A nanobody against a bacterial CoA-binding domain

The target is a bacterial CoA-binding domain-containing protein, and the sequence used here may be just one domain of it. The site is a largely helical surface, with an aromatic and charged stretch lying beside a hydrophobic patch. Every structure and outcome below comes from computation, and no affinity has been measured.

The target sequence is: MSKTLVVGASTNPGRYSNTAIRRLVDNNIETTAFGIRGGTVSGVQIKDNLVDFQNIDTVTLYLSPKNQKEYYQQVVDLKPKRVIFNPGTENPEFYKILENAGIAVEVSCTLVLLATGQY

The starting binder, a nanobody of 116 residues, is: EVQLQASGGGLVQAGGSLRLSCAASRSIPFDALWGWYRQAPGKQRELVASIIGDITFGYPDSVKGRFAISRDNAENTVYLQMNSLKPEDTAVYYCNTNETFKKDFWGQGTQVTVSS

Folding the sequences together gives this model.
Amino acid sequence: MSKTLVVGASTNPGRYSNTAIRRLVDNNIETTAFGIRGGTVSGVQIKDNLVDFQNIDTVTLYLSPKNQKEYYQQVVDLKPKRVIFNPGTENPEFYKILENAGIAVEVSCTLVLLATGQY
Amino acid sequence: EVQLQASGGGLVQAGGSLRLSCAASRSIPFDALWGWYRQAPGKQRELVASIIGDITFGYPDSVKGRFAISRDNAENTVYLQMNSLKPEDTAVYYCNTNETFKKDFWGQGTQVTVSS
């Protein structure tokens, strides 16, 4: 069972992280969400603590590189198979951290992967 | 229940340019998928460009750097700018939209013919 965690989740429908939650649910992917403001999108509760998540296969990042820094270890501790860096989130420093922990780095776009059946 | 109208095709000399338009009968959400496809006689329909919001993708190598998909601020029209046209670009060009990534709505095609 491939569970996805959206990091940087938002209830604002103008944000790509909001679209991502909605498209993941539409594609029958088990979806969880982390964001500092909380809320619910397509039945997915946005939680504000990364330690609350277990059995995450894929982390998809919607945080700037600056905002990623405080979560490096917490994301590593989730032990996902992969972390997707969406446009605007690219972070070579974090790529090295993830790769040293045996976690795959994917520099791509979650919405494009979903739209093309490559997710 | 959305209708798409593609236009802007025609006959053009090799090396020339065309801009195709695809207008929807209603406003289309910002995060919907749009695509341009083409089909030459005896060939399968192929994707030539896609856009979600401001994210463009799906250009095959045969058109990369020559074709560009874009959309207007009213979010009911997409365009395909085709530059440096070649005879092998001759095809019927189709647009489509897919609001939830589940169901495609297609426009009627517009003929592009590139003479040598």

Numbering runs sequentially along each chain, with no antibody scheme. In the starting model, the binder's CDR1 lays F30 against target Y16, while D31 forms a salt bridge with target R22 and packs against and hydrogen-bonds to T19. In CDR2, D54 and I55 meet target Y16, I52 rests on L111, and F57 on V112. In CDR3, F101 lies against target R23, L111, L114 and A115, and K102 reaches D26.

Every substitution is in the binder. Each mutant is built from, and compared with, the best design so far, called the template.

Q: What does E99F do in CDR3?

A: The mutant ranks worse. The glutamate only grazes target R23, and the phenylalanine finds no lasting partner. Nearby, binder F101 leaves target L114 and A115 and picks up D26, while K102 loses its hydrogen bond to the D26 backbone. Binder D31 gains a backbone hydrogen bond with R23, but the ring appears to disturb the loop without contributing contacts of its own.

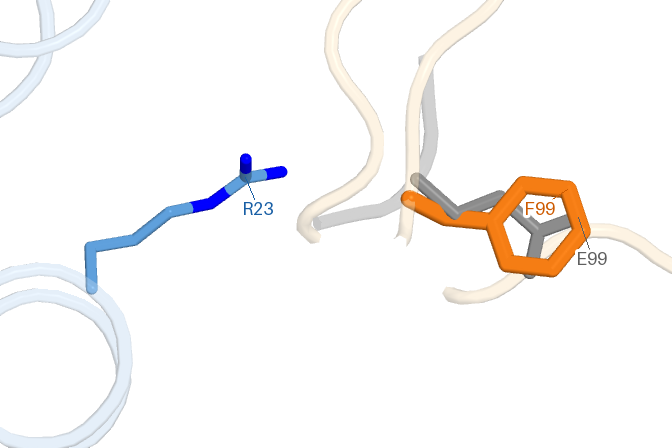
E99F is shown near target R23, with the old side chain in gray, the new one in orange and target residues in blue. Only one of the repeated predictions is pictured each time, with dashes for its possible hydrogen bonds; the discussion ignores those that don't recur across predictions.

Q: How does T100N fare, one position along?

A: It underperforms in silico. Threonine brushes target R23 and D26, whereas asparagine hydrogen-bonds to R23, and binder D31 adds a backbone hydrogen bond with the same arginine. However, binder K102 loses both its packing and its hydrogen bond at target D26. The new polar contacts apparently do not repay that loss.

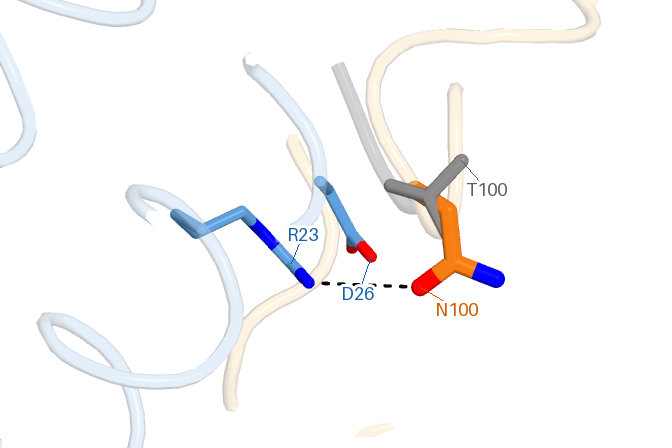
T100N is shown with target R23 and D26.

Q: What follows from L33V in CDR1?

A: The modelled interface deteriorates sharply. The leucine makes only glancing contact with target A115, yet with valine the binder has no reliable placement on the target. The shorter side chain may fail to fill the space or to support its loop, though so light a contact hardly explains the size of the effect.

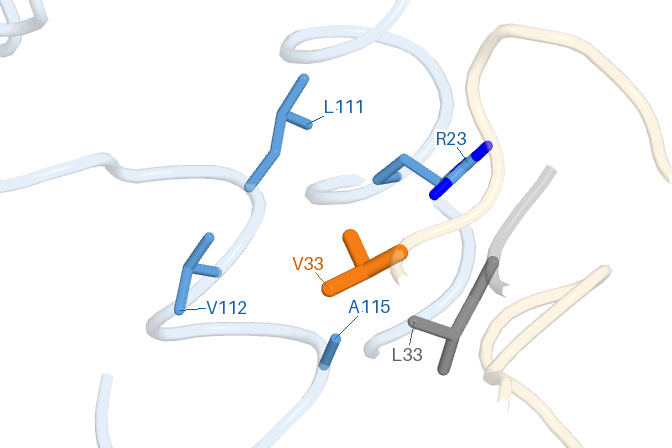
L33V is shown with target R23, L111, V112 and A115.

Q: What happens when D31N and G53E come together?

A: This mutant ranks far worse, and its position on the target becomes uncertain. Asparagine keeps roughly the shape of binder D31 but lacks the charge that pairs with target R22. Glutamate puts bulk and charge where glycine just skims target Y16. Either change could be responsible.

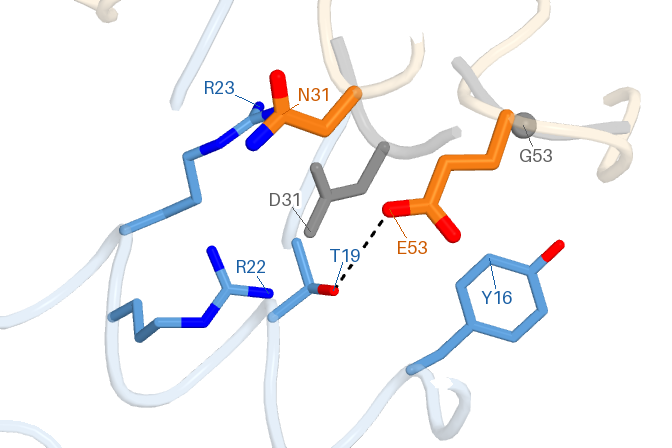
D31N and G53E are shown with target Y16, T19, R22 and R23.

Q: And I52V in CDR2?

A: It underperforms badly in silico. The isoleucine packs against target L111, and the valine mutant settles into no convincing complex. Valine keeps the branching but is one carbon shorter, which suggests that the fit to this hydrophobic patch depends on reach.

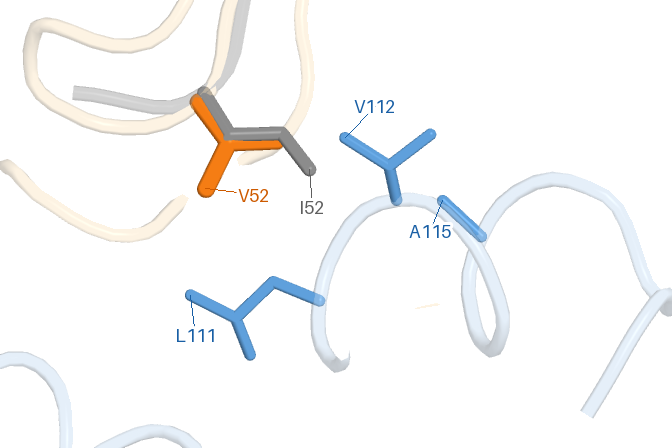
I52V is shown with target L111, V112 and A115.

Q: What comes of pairing D31K with K102H?

A: The ranking is much worse, with no dependable binding arrangement predicted. Lysine at binder position 31 would face target R22 with a like charge in place of a salt bridge. Histidine at 102 is shorter than the lysine that lies against target D26 and hydrogen-bonds to its backbone. Repulsion is a plausible cause, but the two effects cannot be separated.

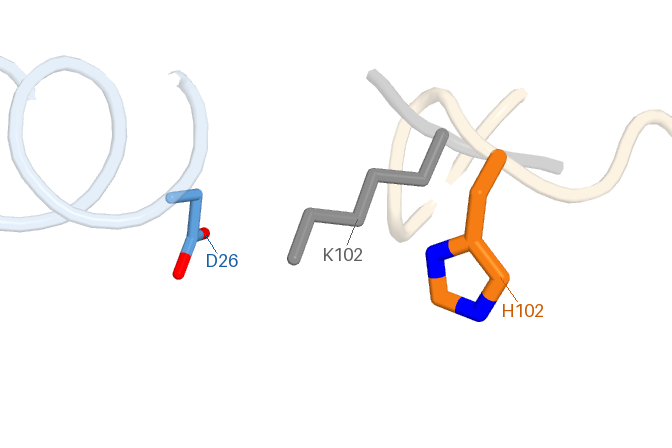
K102H is shown with target D26, with the mutant laid onto the template's pose.

Q: How does the binder respond to D54G with T100S?

A: Its modelled interface deteriorates greatly, and no trustworthy pose emerges. Binder D54 has a backbone hydrogen bond with target Y16. Glycine keeps the backbone atoms, but its flexibility could loosen CDR2. Serine removes a methyl group from T100, which lightly touches target R23 and D26. Neither substitution can be singled out.

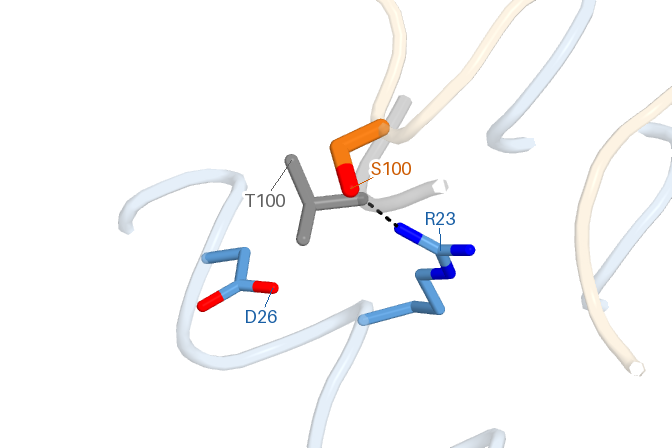
T100S is shown with target R23 and D26.

Q: What is the effect of F101M in CDR3?

A: The mutant ranks far worse. Phenylalanine spans target R23, L111, L114 and A115, while methionine holds no consistent contact. Binder D31 gains a backbone hydrogen bond with R23 and F57 reaches A115, without making up the difference. A flexible hydrophobic chain seems a poor stand-in for this broad, rigid ring.

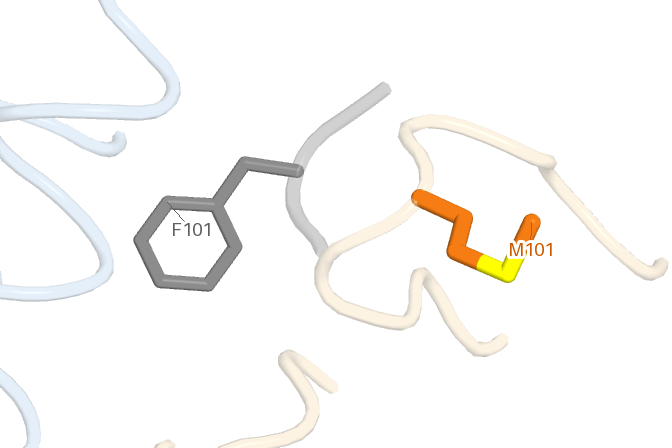
F101M is shown with the old binder laid onto the new pose and no target residue close enough to draw.

Q: Where does I55A in CDR2 leave the design?

A: It ranks much worse than the template. Isoleucine lies against the ring of target Y16, and with alanine the binder cannot be placed with confidence. A lone methyl group probably offers the tyrosine too little nonpolar surface.

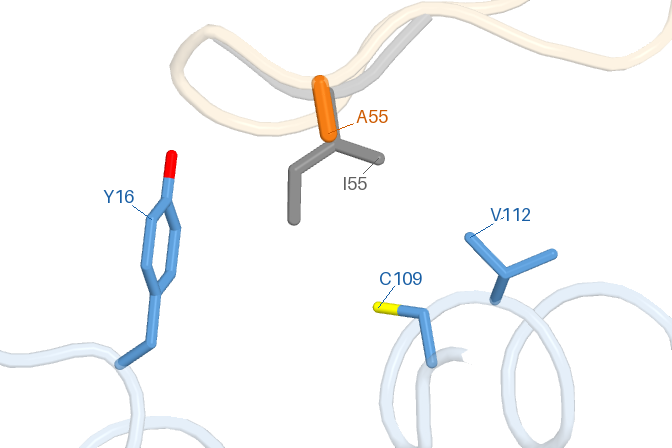
I55A is shown with target Y16, C109 and V112, with the mutant laid onto the template's pose.

Q: What happens with L33I and G53A together?

A: The mutant outperforms the template in silico. Where leucine only grazed target A115, I33 packs against both A115 and R23. Where glycine skimmed target Y16, A53 now rests on it. Binder D31 and N98 gain backbone hydrogen bonds with R23, and F57 extends to A115. In exchange, D31 loses its hydrogen bond to target T19, D54 its backbone hydrogen bond with Y16, and F101 its contact with R23.

Snugger nonpolar packing may explain the gain, although neither substitution can take the credit alone. Both are carried forward in the new template.

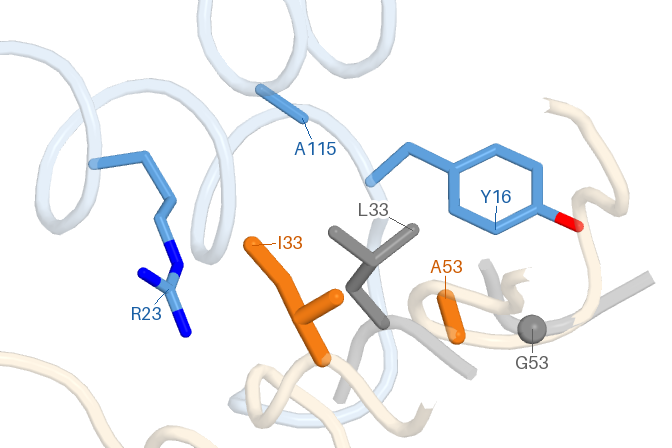
L33I and G53A are shown with target Y16, R23 and A115.

Q: On this template, what do T100N and D104K do?

A: The modelled interface deteriorates severely, leaving the pose in doubt. Binder T100 now packs against target R22, a contact that asparagine might not preserve. D104 has no stable target contact, so reversing its charge would presumably act indirectly. T100N also ranked worse by itself, but on a different template, so the blame here remains open.

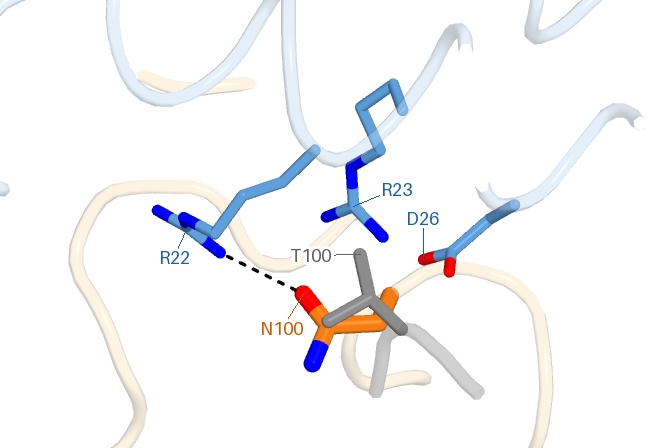
T100N is shown with target R22, R23 and D26.

Q: What about I55F in CDR2?

A: The modelled interface improves. Isoleucine at this point touches target Y16 and C109. Phenylalanine keeps both and also reaches P87 and L111, while binder D54 gains packing against Y16. The flat ring seems well suited to joining the tyrosine to the nonpolar surface beside it. I55F enters the template alongside L33I and G53A.

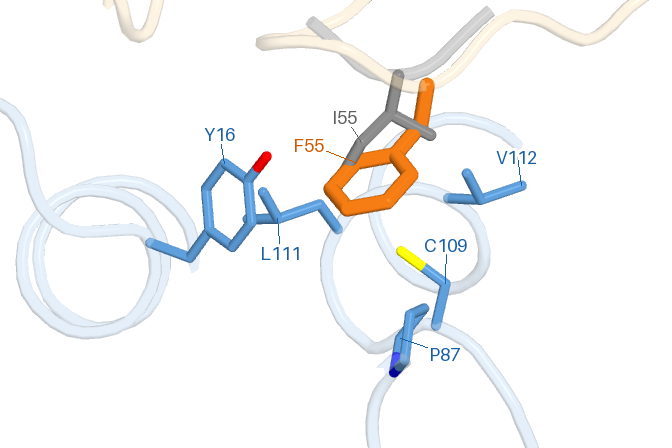
I55F is shown with target Y16, P87, C109, L111 and V112.

Q: How does A53Y fare in the same loop?

A: It ranks far worse, with no credible complex predicted. The alanine's methyl group sits directly against target Y16. Since glycine and alanine are both accommodated here, the likely reading is that the space is too tight for a tyrosine ring.

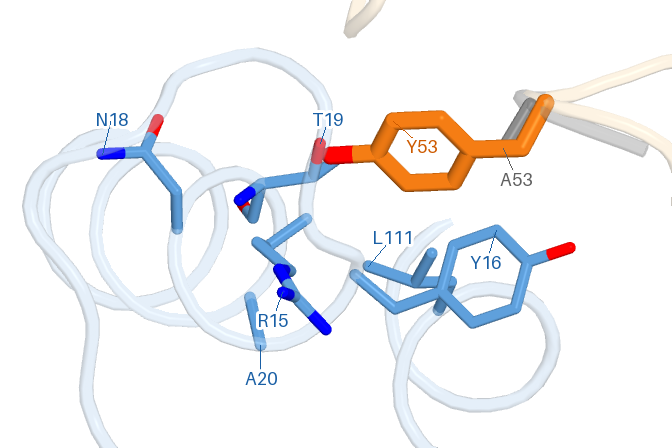
A53Y is shown with target residues including Y16, T19 and L111, with the mutant laid onto the template's pose.

Q: What follows from combining D31Q and N98L?

A: The mutant underperforms heavily in silico and has no well-defined pose. Binder D31 packs against target T19 and R22, forms the R22 salt bridge and has a backbone hydrogen bond with R23. Glutamine removes its charge. Binder N98 hydrogen-bonds to R23, and leucine's side chain cannot do so. Both changes plausibly undercut the pairing with the arginines, in unknown shares.

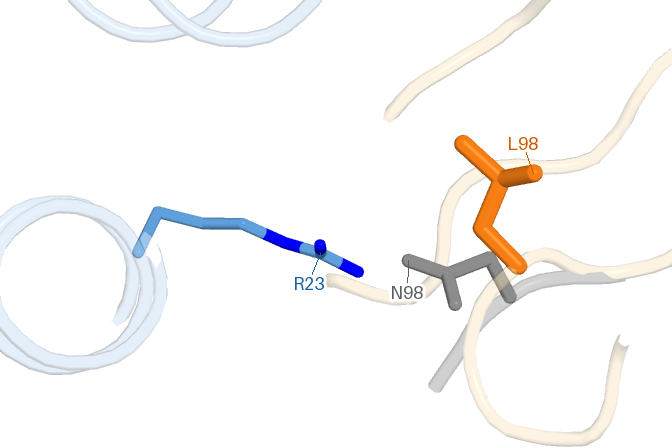
N98L is shown with target R23, with the mutant laid onto the template's pose.

Q: What does F55L do to the template?

A: The ranking becomes much worse, and the binder's placement is unreliable. Leucine is hydrophobic but lacks the flat face that F55 presents to target Y16, P87, C109 and L111. Isoleucine did support a pose here, so shape probably matters as well as aromatic character. The contacts do not explain why the two isomers differ so much.

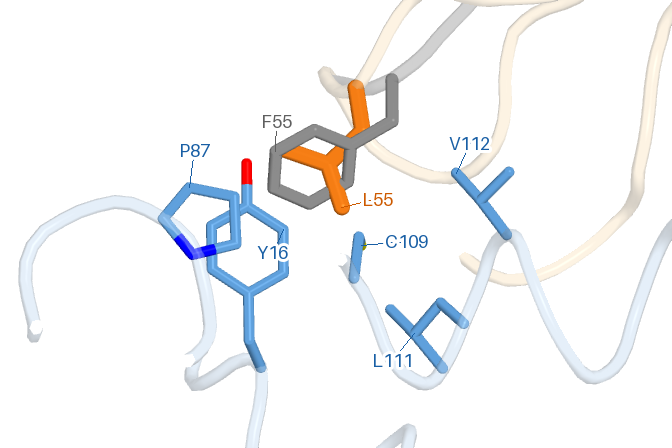
F55L is shown with target Y16, P87, C109, L111 and V112.

Q: And F101Y in CDR3?

A: The modelled interface deteriorates markedly, with no firm pose remaining. In the current template, binder F101 lies against target V25, D26 and S42 and has a backbone hydrogen bond with D26. Tyrosine adds only a hydroxyl, which may crowd this spot or be buried without a partner. That is a guess, since the contacts reveal no definite cause.

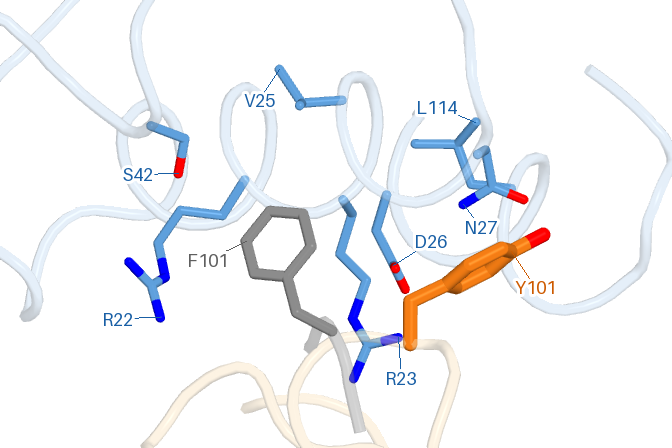
F101Y is shown with target residues including V25, D26 and S42, with the mutant laid onto the template's pose.

Q: What comes of I33W together with F55V?

A: The pair ranks far worse, and the model finds no secure placement. Tryptophan puts a large double ring where binder I33 fits against target R23 and A115. Valine shrinks the side chain that covers target Y16, P87, C109 and L111. Crowding at one position, a gap at the other, or both could account for it.

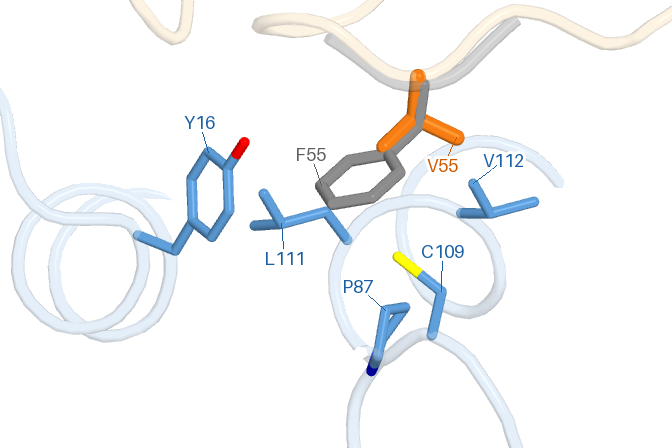
F55V is shown with target Y16, P87, C109, L111 and V112, with the mutant laid onto the template's pose.

Q: How does the design respond to F55W?

A: It underperforms by a wide margin in silico, without a convincing pose. Tryptophan is aromatic too, but it is larger than phenylalanine and carries a polar NH. The space that F55 fills among target Y16, P87, C109 and L111 appears to have a size limit.

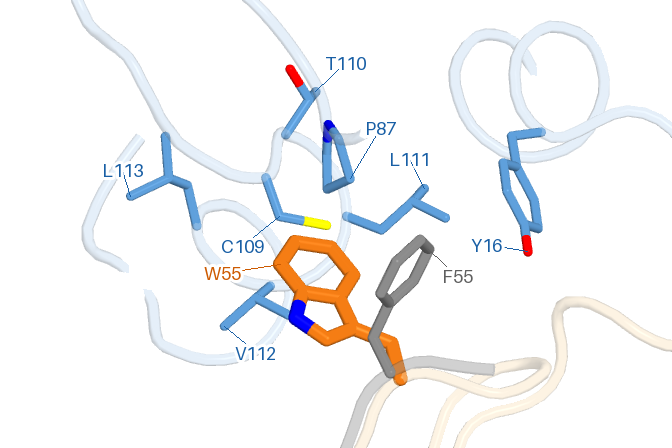
F55W is shown with target residues including Y16, P87, C109 and L111, with the mutant laid onto the template's pose.

Q: What is the effect of I52M in CDR2?

A: The mutant ranks much worse, and its binding geometry is unresolved. Binder I52 now packs against both target R23 and L111. Methionine is similar in volume but longer, unbranched and more flexible. Taken with the valine result, this suggests that the position needs both the length and the branching of isoleucine.

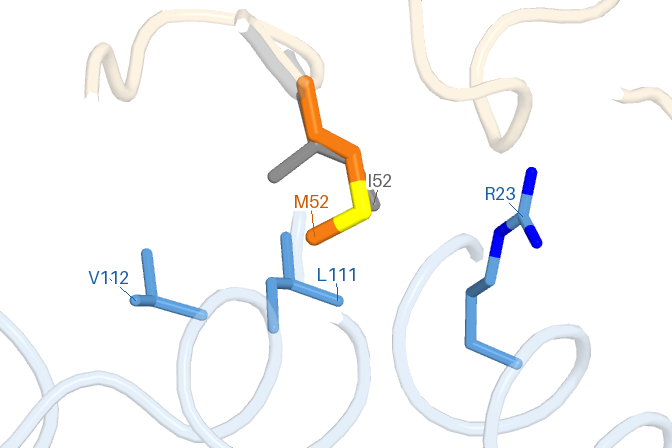
I52M is shown with target R23, L111 and V112, with the mutant laid onto the template's pose.

The best design overall carries L33I, G53A and I55F. It ranks far better than the starting nanobody, and its interface is predicted with confidence.

Its sequence is: EVQLQASGGGLVQAGGSLRLSCAASRSIPFDAIWGWYRQAPGKQRELVASIIADFTFGYPDSVKGRFAISRDNAENTVYLQMNSLKPEDTAVYYCNTNETFKKDFWGQGTQVTVSS

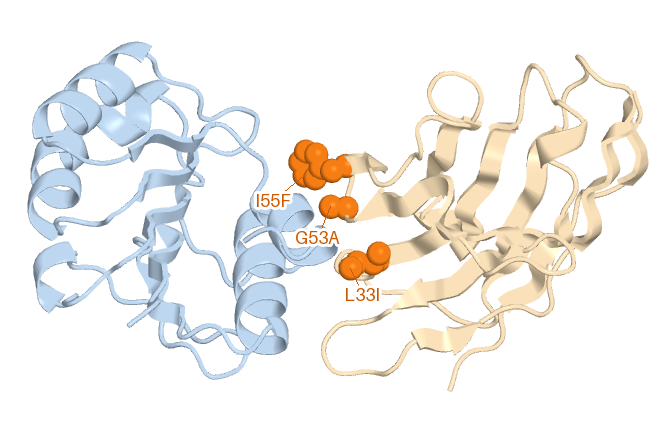
The whole final complex is shown with the target in pale blue, the binder in pale orange and the side chains that differ from the start as orange spheres.

So what does this target want from a binder? Around target Y16, the predictions favor closely fitted nonpolar side chains: binder F30, a small alanine at 53, and a phenylalanine at 55 that also reaches P87, C109 and L111. D54 adds a hydrogen bond to the tyrosine. They favor isoleucines at binder positions 33 and 52, which pack against target R23 and against A115 and L111 respectively, with F57 covering V112, A115 and T116.

On the charged side, the favored design keeps an acid at binder position 31 for target R22 and an asparagine at 98 for R23, although both were only ever changed along with another residue. It also keeps T100 against target R22 and D26, and F101 against V25, D26 and S42.

The predictions argue against a large ring at binder position 53, a ring at 99, and asparagine at 100. They also warn against assuming that a similar side chain will do: valine at 33, valine or methionine at 52, leucine or tryptophan at 55, and methionine or tyrosine at 101 all rank far worse. In these models, the exact shape of a hydrophobic side chain seems to matter as much as its chemistry.